# Recognizing a Charged Strand Surface on a Viral Dioxygenase

A surface made largely of β-strands poses a mixed chemical problem. Its exposed backbone offers hydrogen bonds with strict geometry, its nonpolar side chains invite burial, and the charged groups among them are costly to take out of water without a partner. Here the surface belonged to an Fe2OG dioxygenase domain-containing protein from Kyanoviridae, and the binder was a 124-residue nanobody. All structures and binding changes below came from computer prediction, with no laboratory measurement.

Target sequence: MIHDPEFSELIAKMQEKVGAKECYRARCDMTLYNPKGYRHDFHTDAKQPHRVCIYYVNDSDGDTIIMGEDNSIHRVTPKANKMITFNGKHLHTGHSPQLHKCRILINANYSLN

Starting nanobody: QVQLQESGGGLVQAGGSLRLSCATSTHLKSTDTMAWFRQAPGKEREFVAVLDFGQGSTDYANSVKNRFTISRDNAKNTVYLQMNSLKPEDTAVYYCAALRGPLITTDYDDYDNWGQGTQVTVSS

Predicted starting complex, target first:
């Protein structure tokens, strides 16, 4: 699963785009097709203040779901090469794809400053 | 429902500057995101700049980085795009767009509140 110079280069590009001084962690997530649909529990990635940056590797129908301050729901449809960012204080989750084989993304947590 | 109205477009010679304004119908919240997009004749609408009202984070298209600055004036419910060192390639209709929520995105499809646009023409 690892590894390679391309992953590190992407994390550095994402960090530069958001203007962050520090990357706290980064991971690649893959969620497989599920015909019944499955949504993971809402969470934050870390307790310390951070920003979340998600880069989508492929088109999928496994939406990212972000909860606003008034319990409003904001859905993001994955598209290849799309990047989003949001304050890590917001609860979020993902849905398994029901029309695509997988949903692959890079999730990085960066400093706010 | 945010109503948006752009102004400040016009004709300018290459190397010149313009400042676009986007007036909003309501005070923008710390969870709102505002962006500028542009559309040249025969091309798709493309991302220019985005501003997150919570942390003040910004992002820019590579083609305008270091020449354009997005900013806000909360007292006037207005978002600005300062455009310096303008080039003929910057000629387009410029649109402001708003998204209610904490999402910073460069994807046109994520924005559901749009102004009517203002024309910027840069002559050589």
């Amino acid at each position: 699963m690892i590894h390679d110079p391309e992953f590190s280069e992407l994390i550095a590009k994402m960090q530069e785009k958001v203007g962050a001084k520090e990357c706290y962690r980064a991971r690649c997530d893959m969620t497989l097709y599920n015909p019944k649909g499955y949504r993971h529990d809402f969470h934050t990635d870390a307790k310390q203040p951070h920003r979340v940056c998600i880069y989508y590797v492929n088109d999928s129908d496994g939406d990212t779901i972000i909860m606003g301050e008034d319990n409003s729901i904001h859905r993001v449809t994955p598209k290849a090469n799309k990047m989003i960012t949001f304050n890590g204080k917001h609860l979020h989750t993902g849905h398994s794809p029901q029309l695509h084989k997988c949903r692959i993304l890079i999730n990085a947590n960066y400093s706010l400053n | 429902q945010v109503q948006l109205q752009e102004s400040g477009g016009g004709l300018v010679q290459a190397g010149g500057s313009l400042r676009l304004s986007c007036a909003t119908s309501t005070h923008l919240k710390s969870t709102d995101t505002m962006a500028w997009f542009r559309q040249a004749p025969g091309k798709e609408r493309e991302f220019v700049a985005v501003l997150d009202f919570g942390q003040g984070s910004t992002d820019y298209a590579n083609s305008v980085k270091n020449r354009f600055t997005i900013s806000r004036d909360n007292a006037k419910n207005t978002v600005y795009l300062q455009m310096n060192s303008l080039k003929p390639e910057d000629t387009a209709v410029y649109y402001c767009a708003a998204l209610r929520g904490p999402l910073i995105t460069t994807d046109y499809d994520d924005y559901d509140n749009w102004g009517q646009g203002t024309q910027v023409t840069v002559s050589s």

Residues are numbered sequentially along each chain, not by an antibody scheme. In the starting model, the nanobody's CDR3 loop lay along the target's strands and reached its K79 and K82, while CDR2 met the target's K17 and R51, and CDR1 its E69. Each step made one or two swaps in the reference, the best design so far, which at first was the starting nanobody.

## 1. P102V and L103I

In CDR3, P102 rested against the target's H74 and H90, and L103 against its V76 and I84. With both swapped, the modelled interaction got weaker, and the pair was dropped. No reliable pose emerged. Both new side chains branch near the backbone and may have strained the loop, but their effects could not be separated.

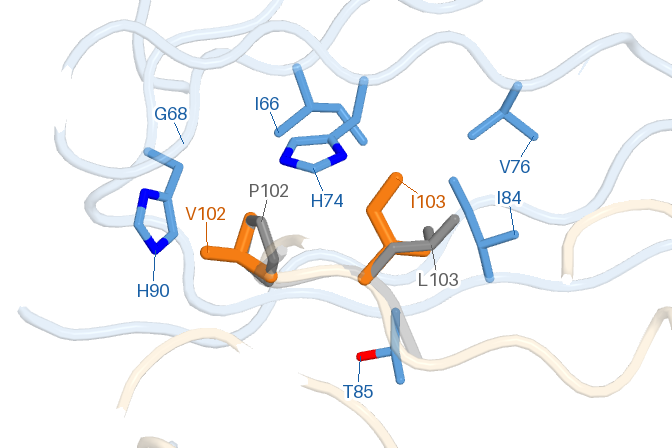
P102V and L103I near the target's H74, V76, I84 and H90, with old side chains gray, new ones orange and target residues blue. Only one of the repeated predictions is pictured each time, with dashes for its possible hydrogen bonds; only those that persist from model to model count as bonds in the text.

## 2. P102V and D110L

The same proline swap was paired with leucine in place of CDR3's D110, which formed a salt bridge with the target's K82. Binding was predicted to weaken greatly, so the reference stood. The binder could not be placed with confidence. Valine at 102, common to both steps, became a suspect, though it was never tested alone.

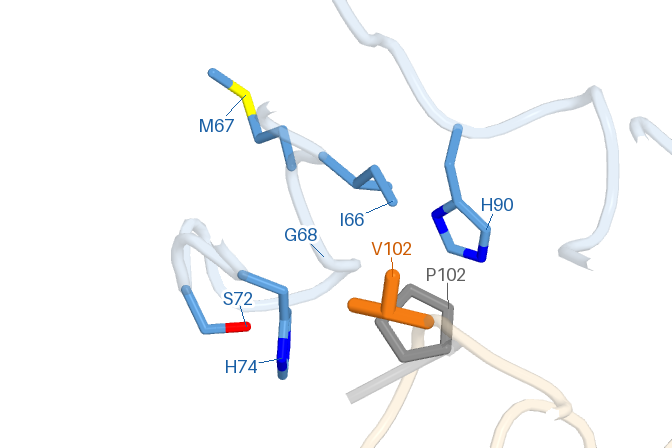
P102V beside the target's I66, G68, H74 and H90.

## 3. R100G and D110K

R100 in CDR3 hydrogen-bonded through its backbone to the target's H74, and D110 paired with K82. The modelled interface deteriorated sharply, and neither swap was kept. Although the pose was uncertain, lysine would plausibly repel the target's K82, and glycine could loosen the loop.

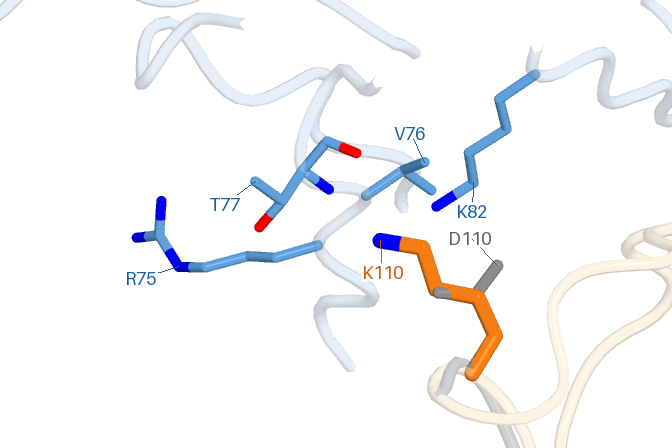
D110K laid onto the earlier design's pose, near the target's R75, V76 and K82.

## 4. T105G

T105 in CDR3 only grazed the target's K82, M83 and I84. Glycine here was predicted to destabilize the complex severely and was discarded. No dependable pose remained, and such light contacts do not explain the loss. Threonine favors an extended backbone, so it may have held the loop in shape.

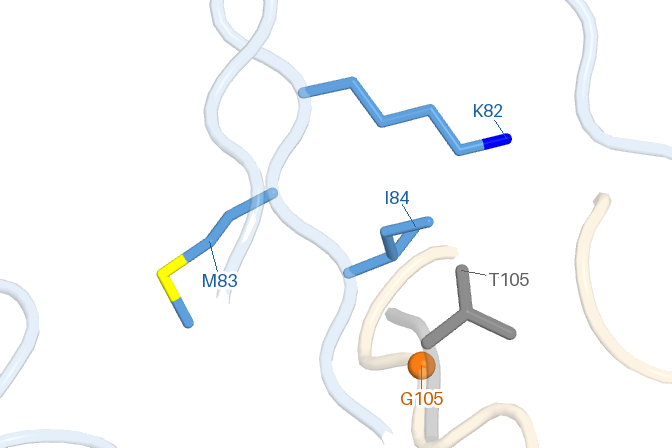
T105G beside the target's K82, M83 and I84.

## 5. L103I and D110L

These swaps replaced the leucine lying on the target's V76 and I84 and the aspartate bridging to its K82. Predicted binding was essentially unchanged, and the reference stayed. I103 met I66 and I84, while L110 settled against V76, perhaps offsetting the loss of the K82 salt bridges from both D110 and the binder's D107. That this pair was tolerated cast further suspicion on P102V in steps 1 and 2.

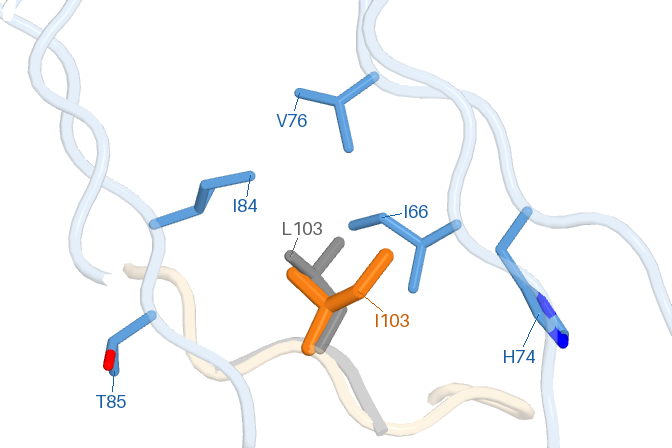
L103I among the target's I66, V76 and I84.

## 6. D107E and D109M

In CDR3, D107 lay against the target's K79 and K82 and formed salt bridges with both, while D109 paired with K79. The modelled interaction became far weaker, and the swaps were abandoned. There was no trustworthy pose to inspect. Lengthening one acid and removing the other probably disrupted the charge pairing, though either swap might have sufficed.

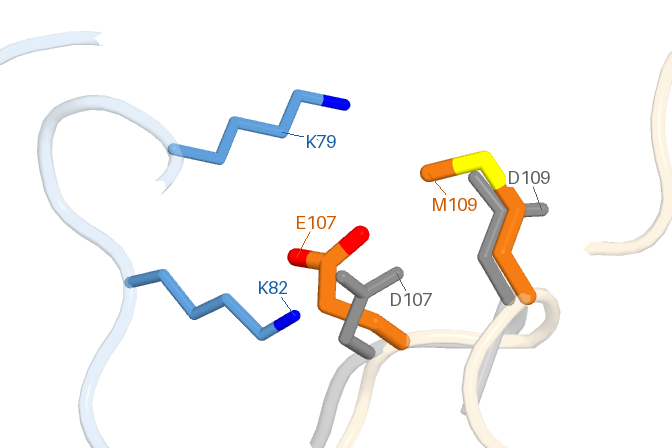
D107E and D109M near the target's K79 and K82.

## 7. Q55W

Q55 in CDR2 brushed the target's N87 and L112. Tryptophan left the modelled interface about as good as before and was not adopted. Its ring lay against F86, N87 and L112, so there was room for bulk, but the added contact apparently brought no net benefit.

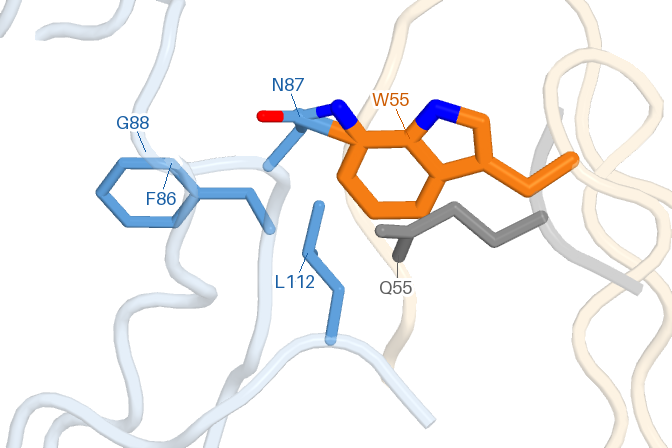
Q55W beside the target's F86, N87 and L112.

## 8. R100L and L103N

R100 supplied the backbone hydrogen bond to the target's H74, and L103 covered its V76 and I84. A large weakening of binding was predicted, and the reference was retained. The pose was unresolved. Asparagine would put a polar amide on a nonpolar patch, a likely penalty, although R100L may have contributed.

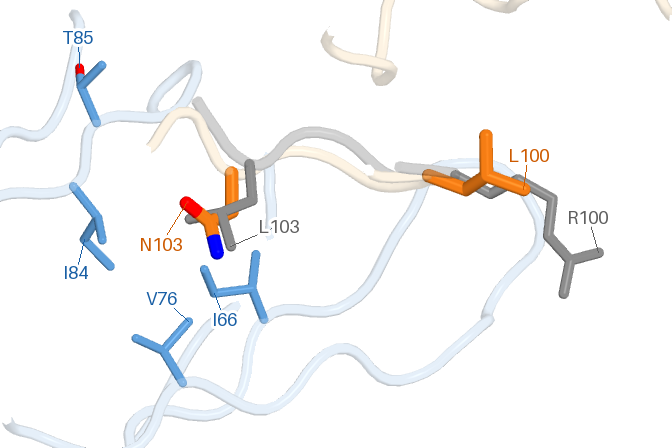
L103N and R100L, with the target's I66, V76, I84 and T85.

## 9. Q55D

The glutamine that skimmed the target's N87 and L112 now became aspartate. The modelled interface improved greatly, and this design became the reference. D55 formed a salt bridge with the target's R51 and a hydrogen bond with N87, while the binder's L103 lost touch with V76. A short acid probably supplied the charge complementarity that glutamine and tryptophan could not.

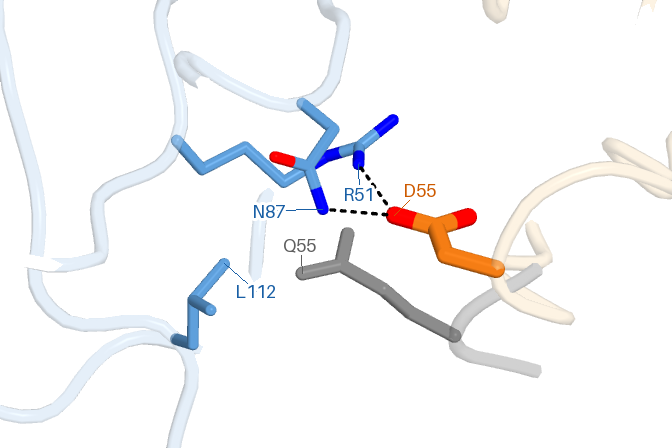
Q55D with the target's R51, N87 and L112.

## 10. P102N and T106E

In CDR3, P102 sat against the target's H74 and H90, and T106 scarcely reached its K17. Together the swaps were predicted to strengthen binding, and both entered the reference. N102 kept the H90 contact and hydrogen-bonded to the backbone of the target's E69, while E106 formed a salt bridge with K17. The binder's T31 also lay against E69 and D70, and L103 gained H74. Either new polar bond could account for the gain.

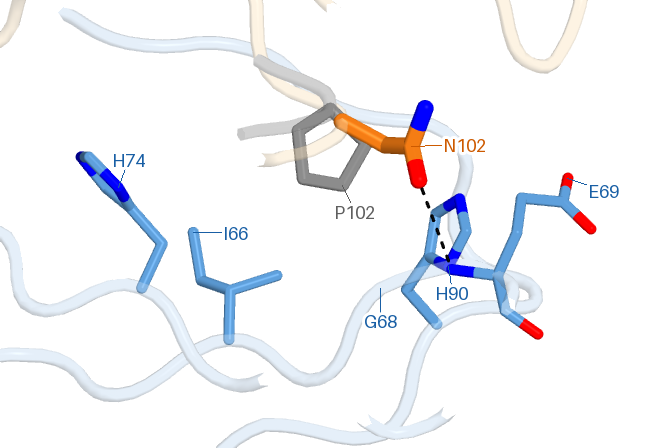
P102N near the target's G68, E69, H74 and H90.

## 11. D55T and D59E

D55 engaged the target's R51 and N87, and D59, also in CDR2, lay against its K17 in a salt bridge. These swaps were predicted to destabilize the complex markedly and were rejected. E59 still paired with K17, but T55 merely rested on N87. The binder's S57 lost its hydrogen bond to R51, N102 lost its bond to E69, and L103 traded I66 for F86. Given step 9, removing the charge at 55 was the likelier cause.

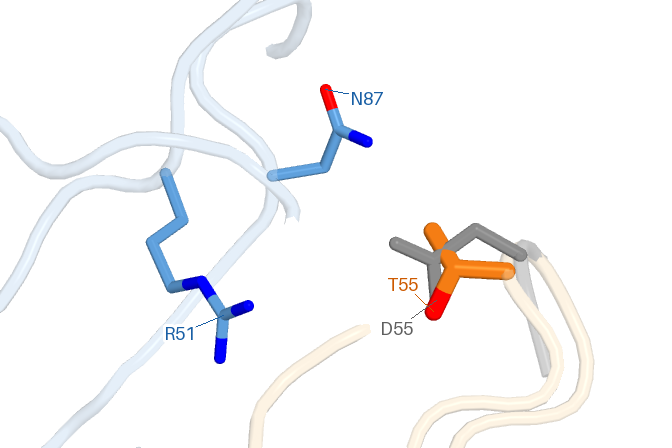
D55T beside the target's R51 and N87.

## 12. I104V

I104 in CDR3 made a backbone-to-backbone hydrogen bond with the target's T85. With valine, the modelled interaction held about level, and isoleucine stayed. The bond survived, suggesting that the main chain mattered more here than one methyl group.

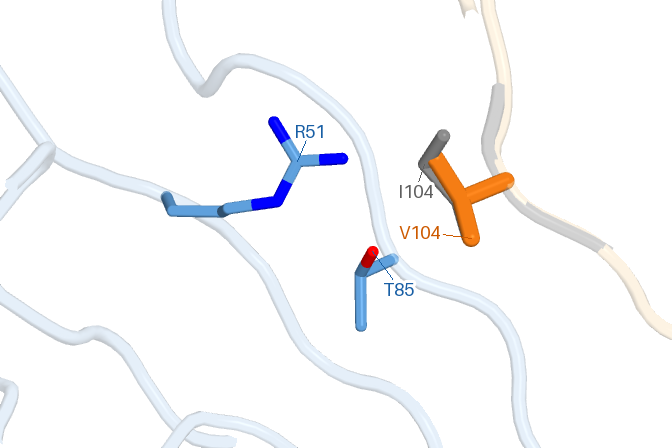
I104V near the target's R51 and T85.

## 13. L99T and D110G

L99 in CDR3 leaned on the target's H74, and D110 paired with its K82. The modelled interface deteriorated badly, and the pair was set aside. The binder shifted, leaving T99 and G110 in only faint contact with H74. Its D52, D59 and G101 found new partners in the target's K89, R51 and E69, but D55 lost R51 and N87, and T31 lost E69. The smaller side chains may have stopped supporting the original pose.

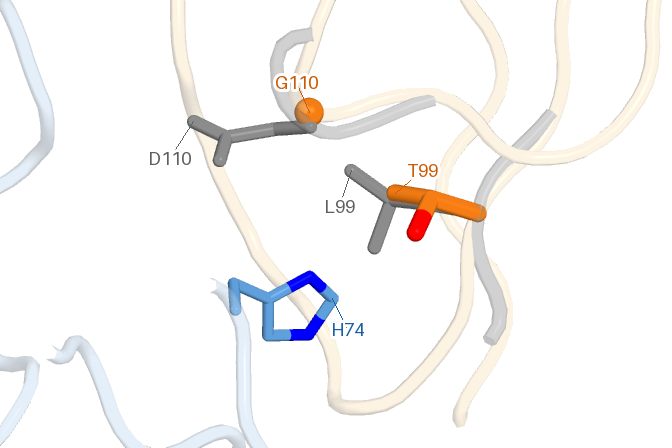
D110G and L99T near the target's H74, with the old binder laid onto the new pose.

## 14. D110W

Tryptophan alone replaced the aspartate bridging to the target's K82. Binding was predicted to weaken drastically, and D110 remained. No convincing pose was found. Since leucine had been tolerated alongside L103I, lost charge may not be the whole explanation, and the large ring may also have fitted poorly.

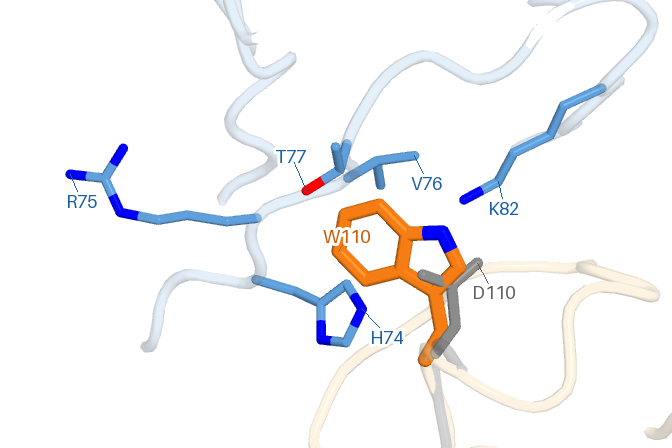
D110W laid onto the earlier design's pose, near the target's H74, V76 and K82.

## 15. S30K and T31S

In CDR1, S30 lightly touched the target's E69, and T31 lay against E69 and D70. The modelled interaction got stronger, and both swaps were carried into the reference. K30 and S31 each contacted E69, and the binder's N102 settled against G68 and E69. Lysine may have suited this acidic patch, although no salt bridge appeared and the smaller serine could also have helped.

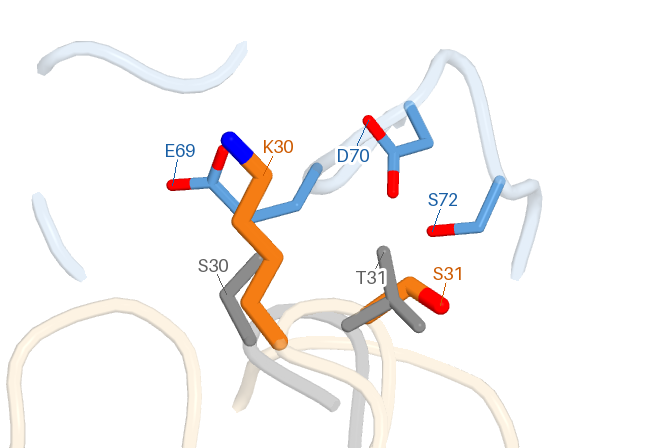
T31S and S30K near the target's E69, D70 and S72.

## 16. S57A and I104L

S57 in CDR2 hydrogen-bonded to the target's R51, and I104 bonded through its backbone to T85. The predicted stability of the complex hardly moved, so the reference was unchanged. A57 nearly lost contact with R51, while L104 reached that arginine and preserved the T85 bond. Either the serine's bond was dispensable or the leucine compensated.

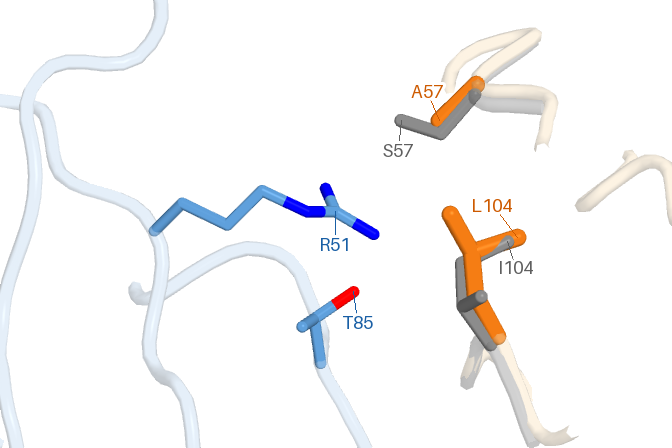
I104L and S57A near the target's R51 and T85.

## 17. R100K and D109S

R100 held the target's H74 through its backbone, and D109 formed a salt bridge with K79. No appreciable change in binding was predicted, and the swaps were not retained. K100 kept the backbone bond, and S109 hydrogen-bonded to K79. A neutral polar group apparently sufficed at 109 while the binder's D107 was still present.

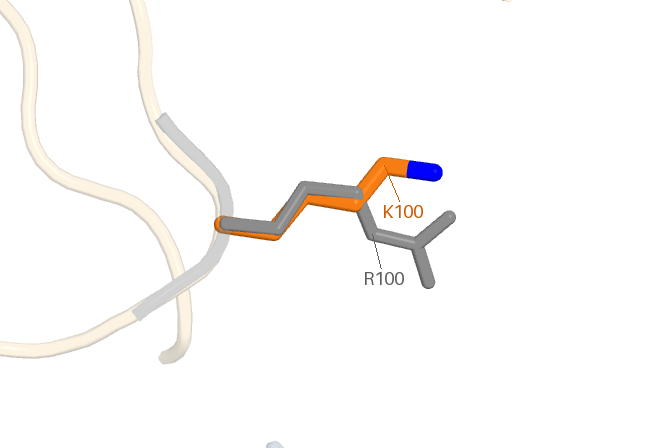
R100K, with no target residue close enough to be drawn.

## 18. D110W

The aspartate paired with the target's K82 was again swapped for tryptophan, now with K30 and S31 present. The modelled interface deteriorated steeply, and the reference stood. Once more the pose was indeterminate, so the CDR1 changes evidently could not offset the ring's likely poor fit and the missing charge.

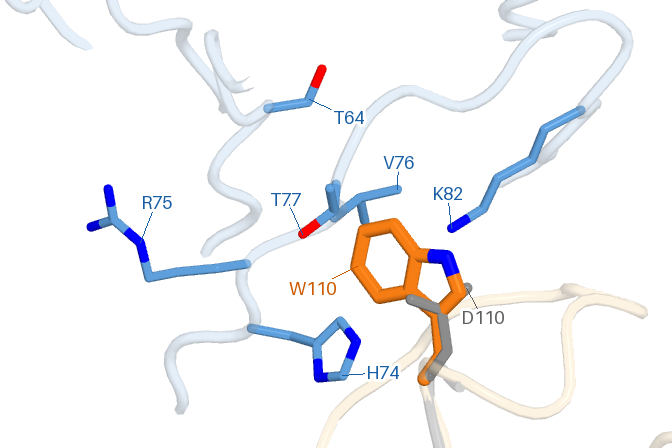
D110W laid onto the earlier design's pose, near the target's T64, H74, V76 and K82.

## What the target wants from a binder

The best design was the reference from step 15, carrying S30K, T31S, Q55D, P102N and T106E. Its interface was confidently modelled, and it was predicted to bind far more strongly than the starting nanobody.

Final nanobody: QVQLQESGGGLVQAGGSLRLSCATSTHLKKSDTMAWFRQAPGKEREFVAVLDFGDGSTDYANSVKNRFTISRDNAKNTVYLQMNSLKPEDTAVYYCAALRGNLITEDYDDYDNWGQGTQVTVSS

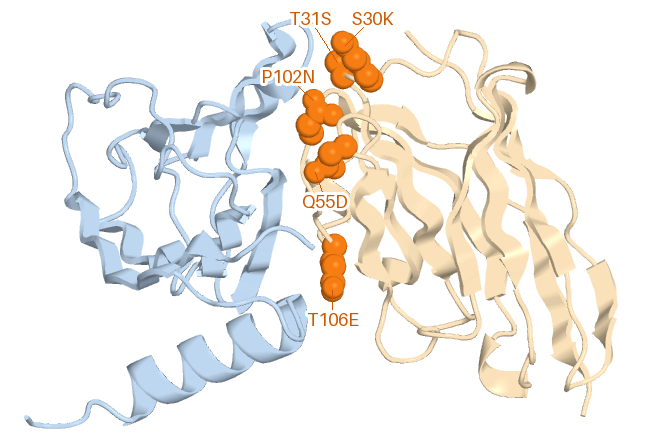
The final complex, with the target pale blue, the binder pale orange and side chains that differ from the start as orange spheres.

The predictions favored acids facing the target's basic residues. The clearest case was the binder's D55, against R51 and N87. D59 and E106 met K17, while D107, D109 and D110 met K79 and K82, with serine tolerated at 109. Toward the target's E69, the models favored the binder's K30 with S31, and N102, which arrived together with E106.

In the middle of CDR3, the models favored an aliphatic side chain at 103 over the target's I66 and I84, with L99 against H74. Backbone bonds ran from 100 to H74 and from 104 to T85, and both positions accepted conservative swaps.

The predictions argued most directly against glycine at 105 and tryptophan at 110. Paired swaps also cast doubt on valine at 102, asparagine at 103, threonine at 55, lysine or glycine at 110, and changing D107 and D109 together.